Biochemist: The target is aminopeptidase N from Gammaproteobacteria: MTQQPQAKYRHDYRAADYTITDIDLTFDLDATKTQVTAVSNIVRQGEAGAPLHLDGEDLTLVSIAVNGSAWPHYRQEDGALILEQVPDAFTLTIVNEISPATNTALEGLYQSGEALCTQCEAEGFHHITWYLDRPDVLARFTTKVIADKSKYPYLLANGNRIAEGDLENGRHWVQWQDPFPKPCYLFCAGGG

The starting design is a 64-residue minibinder: GSLVEELLEEFKEFLKEQGWEDGPDSEYFEETAKQILENAAKEGSEELARKFLKRYMRWIKRLR

In silico complex, binder last:
């Protein structure tokens, strides 16, 4: 008879203190410096006062806002971004930068030839932005991808194309919406 | 449906085999699996349902 998985790594093996119901992602694609904006609707399902622990690796933080206001109650640790004193339900905005061209781990967003591709299974999504990178967090993804049109004429992500347009300086964007909640390991996006 | 019920029964047997029996942790895993399977059924994809479930079972197995 196997034991309950309680005595070691219990924190890692329990129901999450928070979940994410919706995330709106914006990728400003560039092979060496892609900016990611993640706007997440987060809900606490654990004890009041529990800190929010987000997984993240090889990310450069630009800004954090809670309900539209810059959020000062956070710290970065190895493999994590930890927010304190968050409300029981809120909108979190994280802006971070990643470098697909130097991503040799091939987790998250990486350069493959002239294309930029994602690899999020098994736990690659937290190489794109800070997130609850576990399969029991199911969210609806809306994804906007922006890039130079001549270099990346095809911009793709999960779901249905719901909008598109041209921008100045030869750039363009496409927005995709996946109406079915999914774990982040199924997330796909790219430019080619 | 019948696919969702069948796969959920397989999942419950998996939990028992892994040593997760009656309690808040096993209830949490079962409810999450049910949500995954129902979402896949709404998309109309048996393949997606099985893929989700296999990935979730692998993740739970790593907890041991």
């Amino acid at each position: 008879m196997t034991q309950q998985p309680q005595a070691k790594y219990r924190h890692d093996y329990r129901a999450a203190d928070y979940t994410i119901t919706d995330i709106d992602l914006t990728f400003d694609l560039d092979a060496t410096k892609t900016q990611v904006t993640a706007v997440s609707n987060i809900v606490r399902q654990g004890e009041a006062g529990a800190p929010l622990h987000l997984d993240g690796e090889d990310l450069t933080l630009v800004s954090i806002a809670v309900n539209g206001s810059a959020w000062p109650h956070y710290r970065q640790e190895d493999g994590a971004l930890i927010l304190e004193q968050v409300p029981d339900a809120f909108t979190l905005t994280i802006v971070n930068e990643i470098s697909p061209a130097t991503n040799t781990a091939l987790e998250g967003l990486y350069q493959s030839g002239e294309a930029l591709c994602t690899q999020c299974e098994a736990e690659g999504f937290h190489h794109i932005t800070w997130y609850l990178d576990r399969p029991d967090v199911l969210a609806r993804f809306t994804t906007k991808v922006i890039a130079d049109k001549s270099k990346y004429p095809y911009l793709l992500a999960n779901g249905n194309r719901i909008a598109e347009g041209d921008l100045e300086n030869g750039r363009h964007w496409v927005q995709w919406q996946d109406p079915f909640p999914k774990p982040c390991y199924l997330f796909c996006a790219g430019g080619g | 449906g019948s696919l969702v019920e069948e796969l959920l029964e397989e999942f419950k047997e998996f939990l028992k085999e892994q040593g997760w029996e009656d309690g808040p942790d096993s209830e949490y895993f079962e409810e999450t699996a049910k949500q995954i399977l129902e979402n896949a059924a709404k998309e109309g994809s048996e393949e997606l349902a099985r893929k989700f479930l296999k990935r979730y079972m692998r993740w739970i197995k790593r907890l041991r």

Where do they meet?

Structural biologist: The binder's second and third helices face target loops carrying Glu121 to Glu123, Arg134 to Leu138 and Phe180 to Pro183, plus helical Tyr185 and Leu186. All structures and binding changes here are computed predictions, not measurements.

Biochemist: Trial 1 is E43Q. In helix 2, Glu43 rests against target Phe180 and pairs with Lys182, but sits near the like-charged Asp178. Is the substitution tolerated?

Structural biologist: Yes, predicted affinity is about unchanged, so the starting design remains the running best. The variant's placement is uncertain, but losing both an attraction and a repulsion might even out.

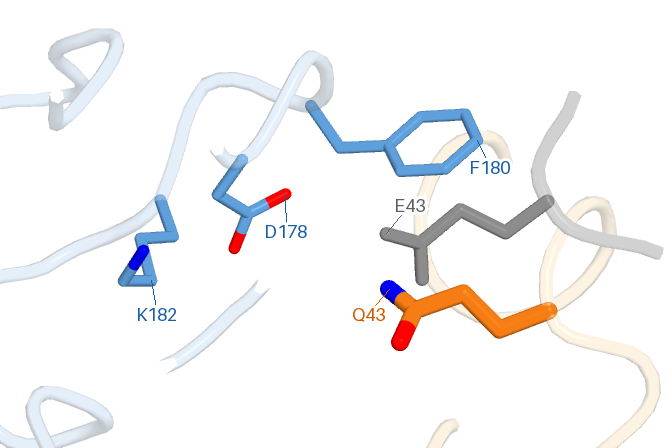
E43Q beside target Asp178, Phe180 and Lys182, with the old side chain gray, the new one orange and target residues blue. The close-ups each come from a single predicted structure, whose polar contacts are dashed; the description keeps to bonds found in a majority of the models.

Biochemist: E21D shortens a binder loop residue with no consistent target contact. Does it strengthen or weaken binding?

Structural biologist: Neither; predicted binding stays about the same, and Glu21 stays. No reliable pose emerges, though little effect seems reasonable for a residue making no lasting contact.

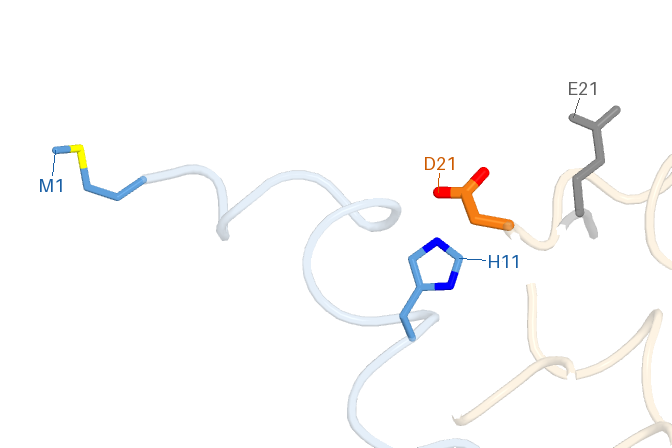
E21D with target Met1 and His11.

Biochemist: Tyr28, in helix 2, touches target Ala15 and Asp136 and hydrogen-bonds to the latter. Is binding enhanced by Y28F?

Structural biologist: No, it is predicted to diminish. The model cannot place this variant confidently, but phenylalanine lacks the hydroxyl that probably engages Asp136.

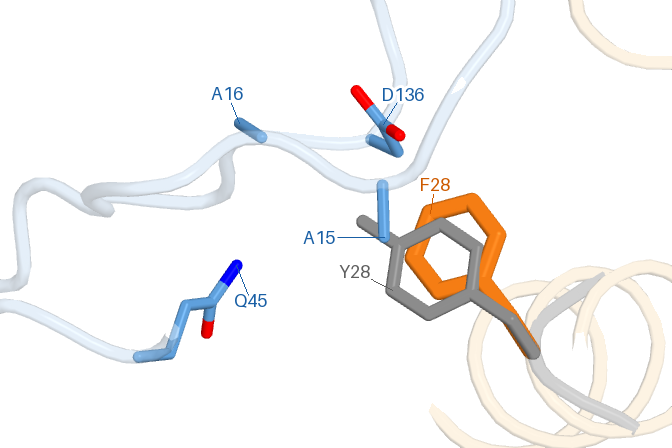
Y28F laid onto the earlier pose, with target Ala15, Ala16, Gln45 and Asp136.

Biochemist: Lys42, also in helix 2, lies against target Phe180. What happens to binding with K42Q?

Structural biologist: It likely goes up greatly, and this becomes the running best. Gln42 still touches Phe180, so contacts alone don't explain the gain. A neutral side chain may suit that aromatic surface better.

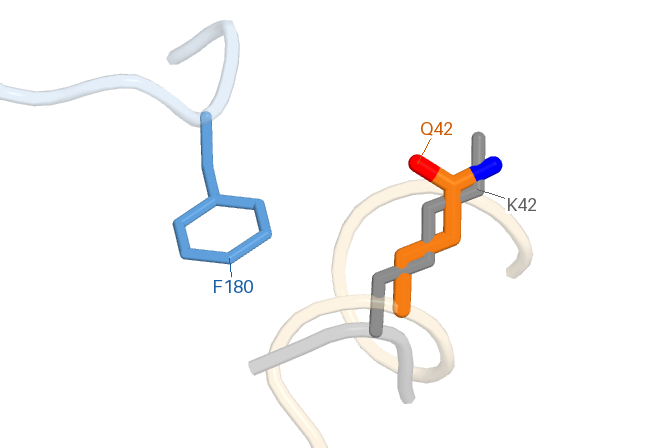
K42Q beside target Phe180.

Biochemist: Q42N shortens that glutamine on target Phe180. Would the binder lose grip?

Structural biologist: Yes, its predicted grip loosens, so Gln42 stays. Asparagine also touches Phe180 and is also neutral, which suggests that length matters too.

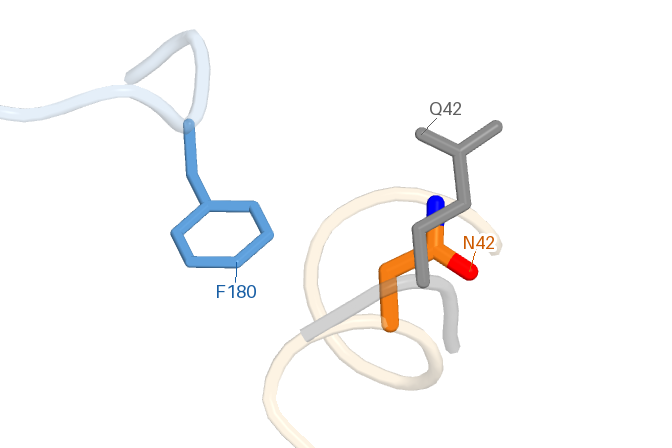
Q42N beside target Phe180.

Biochemist: G23D replaces a binder loop glycine that has no regular target contact. True or false: it no longer binds as well as the running best.

Structural biologist: True, it is predicted to bind less well. Asp23 makes no lasting contact either, leaving the drop unexplained; perhaps the loop needs glycine's flexibility.

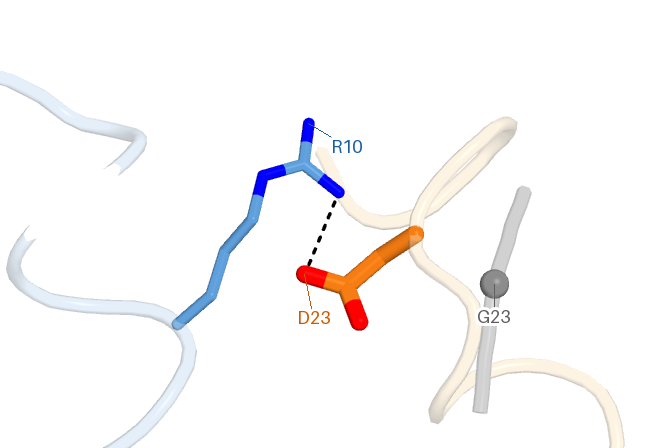
G23D with target Arg10.

Biochemist: Trial 7 combines Q35R and R55H. Gln35, in helix 2, touches target Leu138. Arg55, in helix 3, lies against target Tyr185 and Glu121, forming a salt bridge with the latter. Is the pair tolerated?

Structural biologist: No, predicted affinity falls sharply. Arg35 still touches Leu138, while His55 hydrogen-bonds to Glu121 and contacts Ala122, Pro135 and Tyr185. The Glu121 salt bridge disappears, as does binder Glu43's with target Lys182. Those losses may contribute, but this trial cannot separate the substitutions.

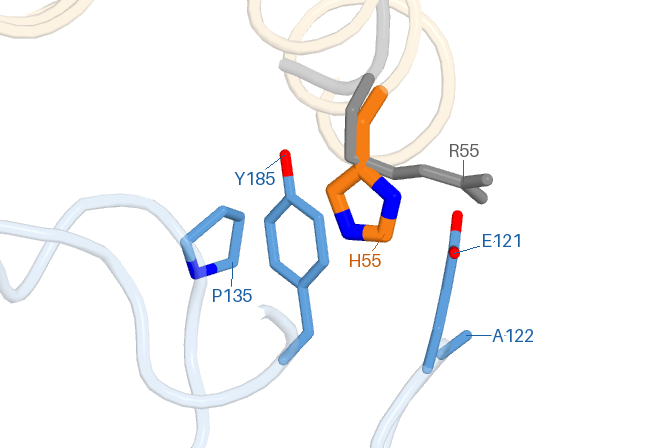
R55H with target Glu121, Ala122, Pro135 and Tyr185.

Biochemist: Next come E43F and W59H. Glu43 still sits by target Asp178, Phe180 and Lys182, and Trp59, in helix 3, covers target Tyr13, Arg134 and Pro135. Stronger or weaker?

Structural biologist: Much weaker, the model predicts, with no dependable pose. Giving up a salt bridge or shrinking a broad aromatic surface could each be responsible.

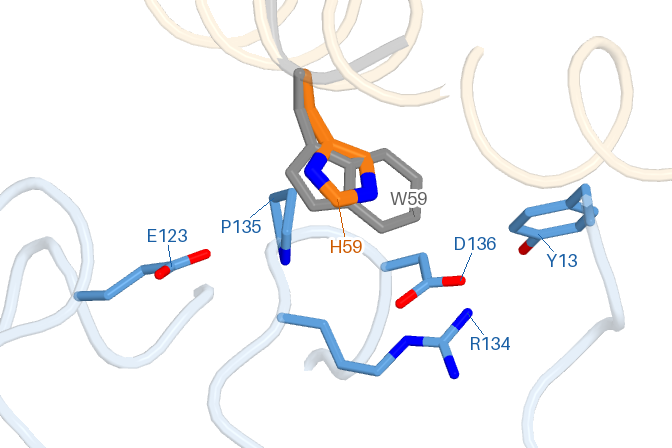
W59H laid onto the earlier pose, with target Tyr13, Glu123, Arg134, Pro135 and Asp136.

Biochemist: Asn39, in helix 2, rests on target Pro181. Does N39S enhance binding?

Structural biologist: No, predicted binding is greatly diminished, so Asn39 stays. Ser39 hydrogen-bonds to the Pro181 backbone, and binder Phe52 gains a backbone hydrogen bond with target Tyr185. However, the pose shifts and binder Ile36 leaves target Leu138, which may outweigh both bonds.

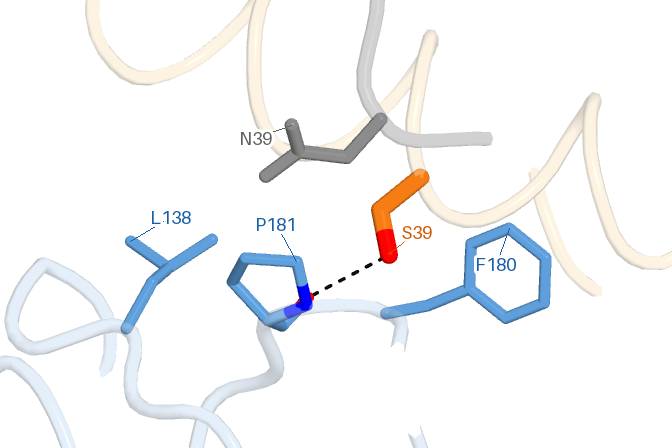
N39S with target Leu138, Phe180 and Pro181.

Biochemist: What happens with Q35R alone, replacing the glutamine against target Leu138?

Structural biologist: Binding likely goes down steeply, and the placement is unreliable. A long, charged side chain may fit poorly beside that leucine. This substitution could account for trial 7's drop, leaving the effect of R55H unknown.

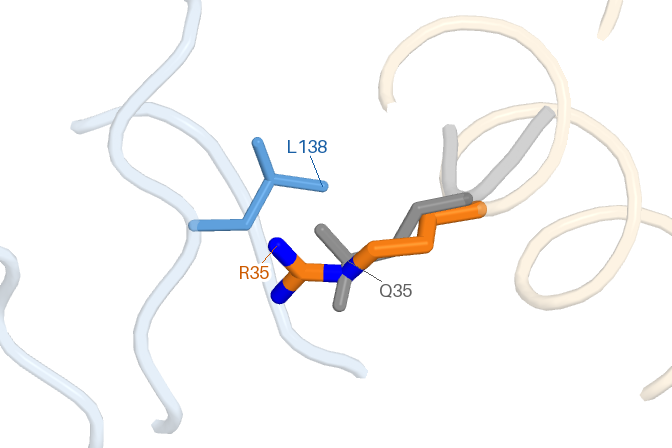
Q35R beside target Leu138.

Biochemist: Binder Tyr28 now touches target Tyr13 as well as Ala15 and its hydrogen-bond partner Asp136. Would Y28W lose grip?

Structural biologist: Yes, its predicted grip loosens greatly, without a trustworthy pose. Both phenylalanine and tryptophan fall short, suggesting that an aromatic ring needs tyrosine's hydroxyl and shape here.

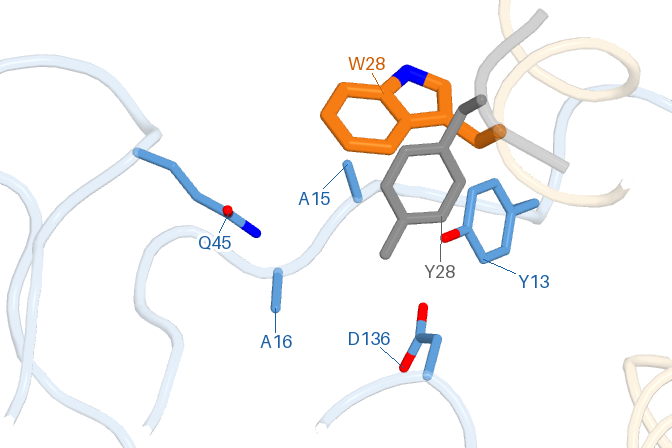
Y28W with target Tyr13, Ala15, Ala16, Gln45 and Asp136.

Biochemist: Trial 12 pairs Q18F with L48F. Gln18, in helix 1, has no consistent target contact, and Leu48, in helix 3, grazes target Lys182. True or false: this binds less well than the running best.

Structural biologist: True, far less well in the prediction. With two substitutions and an uncertain pose, the cause is unclear, though either added ring might disturb helix packing.

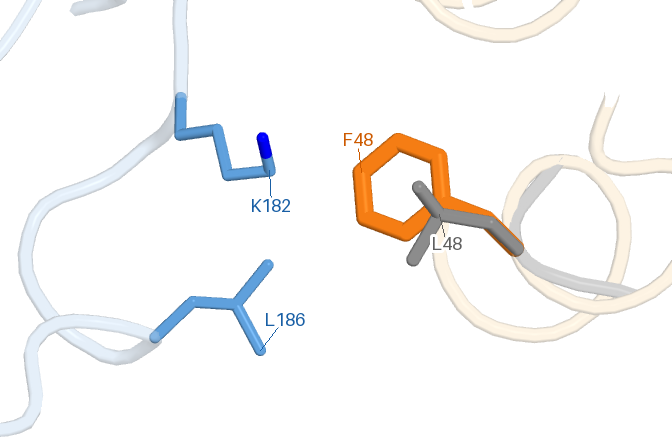
L48F laid onto the earlier pose, with target Lys182 and Leu186.

Biochemist: Now I36M with F52M. Ile36, in helix 2, contacts target Leu138, and Phe52, in helix 3, contacts target Lys182, Pro183 and Leu186. Are they tolerated?

Structural biologist: Yes, and predicted affinity improves greatly, making this the running best. Met36 keeps Leu138, and Met52 keeps Pro183 and Leu186 but leaves Lys182. Flexible, unbranched methionines may mold better to these nonpolar surfaces, although neither can be credited alone.

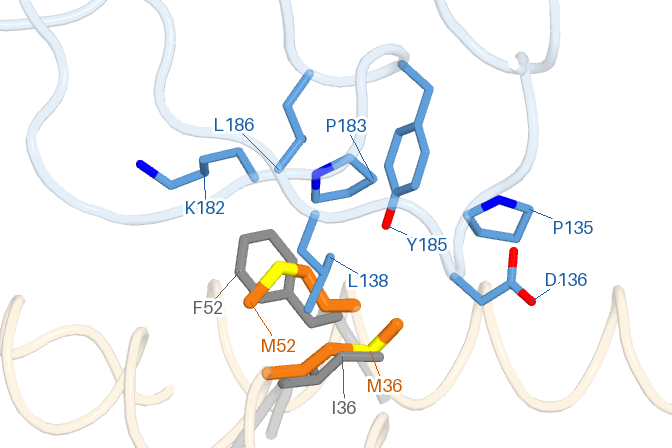
F52M and I36M with target Pro135, Asp136, Leu138, Lys182, Pro183, Tyr185 and Leu186.

Biochemist: In this background, binder Asn39 only brushes target Phe180 and Pro181. Does N39S strengthen or weaken binding?

Structural biologist: It is predicted to strengthen it, giving a new running best. Ser39 again hydrogen-bonds to the Pro181 backbone, and binder Glu43 is no longer close to target Asp178. Unlike in trial 9, the pose holds, perhaps because the methionines let serine make its bond without displacing the binder.

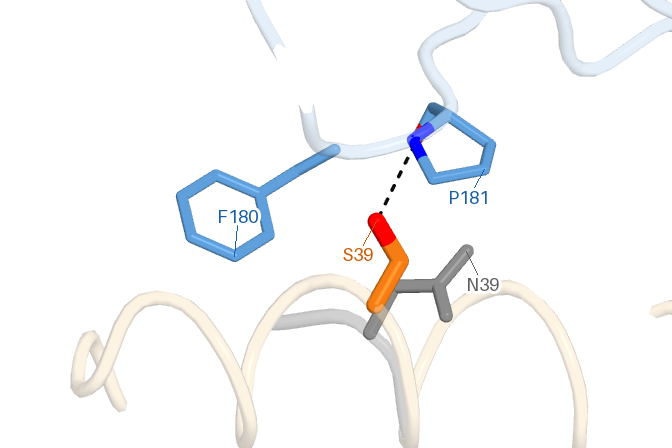
N39S with target Phe180 and Pro181.

Biochemist: In helix 3, Arg55 now rests on target Tyr185, and Arg62 forms a salt bridge with target Glu123. Is binding enhanced by R55I with R62M?

Structural biologist: No, predicted binding is far weaker. Ile55 touches Glu121 and Tyr185, while Met62 just grazes target Arg10. The pose shifts and binder Tyr56 gains target Pro135, but the Glu123 salt bridge goes, along with binder Glu43's to Lys182. Removing two positive charges beside an acidic loop plausibly hurts, though their shares are unknown.

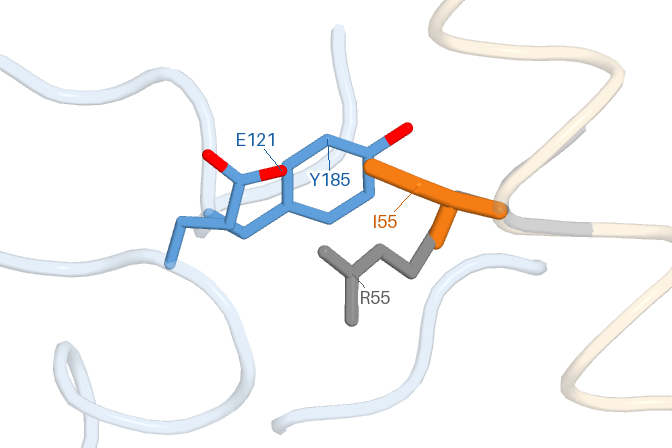
R55I with target Glu121 and Tyr185, the old binder laid onto the new pose.

Biochemist: Which design is best overall?

Structural biologist: The one carrying I36M, S39 in place of the original asparagine, K42Q and F52M. It has a confident modelled interface and far better predicted binding than the start: GSLVEELLEEFKEFLKEQGWEDGPDSEYFEETAKQMLESAAQEGSEELARKMLKRYMRWIKRLR

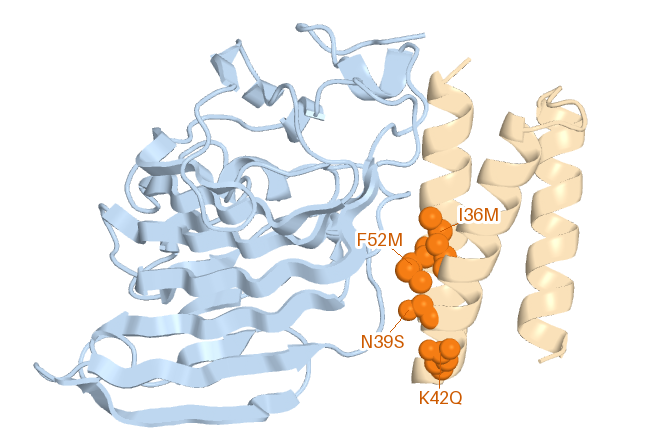
The final complex, with the target pale blue, the binder pale orange and side chains differing from the start as orange spheres.

Biochemist: So what does this target want from a binder?

Structural biologist: Along binder helix 2, the predictions favor Tyr28 hydrogen-bonding to target Asp136 and a neutral, sufficiently long Gln42 against target Phe180. They favor methionines at 36 and 52 together, covering target Leu138, Pro183 and Leu186. Only with those present does a small Ser39, bonded to the target's Pro181 backbone, help.

The modelled interface also rests on binder Trp59 over target Arg134 to Asp136 and binder Arg55 on target Tyr185. Binder Glu43, Lys51 and Arg62 pair with target Lys182, Glu121 and Glu123, respectively, though these contacts' individual worth is unsettled.

The predictions disfavor phenylalanine or tryptophan at 28, arginine at 35, asparagine at 42 and aspartate at 23. They also argue against the pairs E43F with W59H and Q18F with L48F, and against making positions 55 and 62 both nonpolar.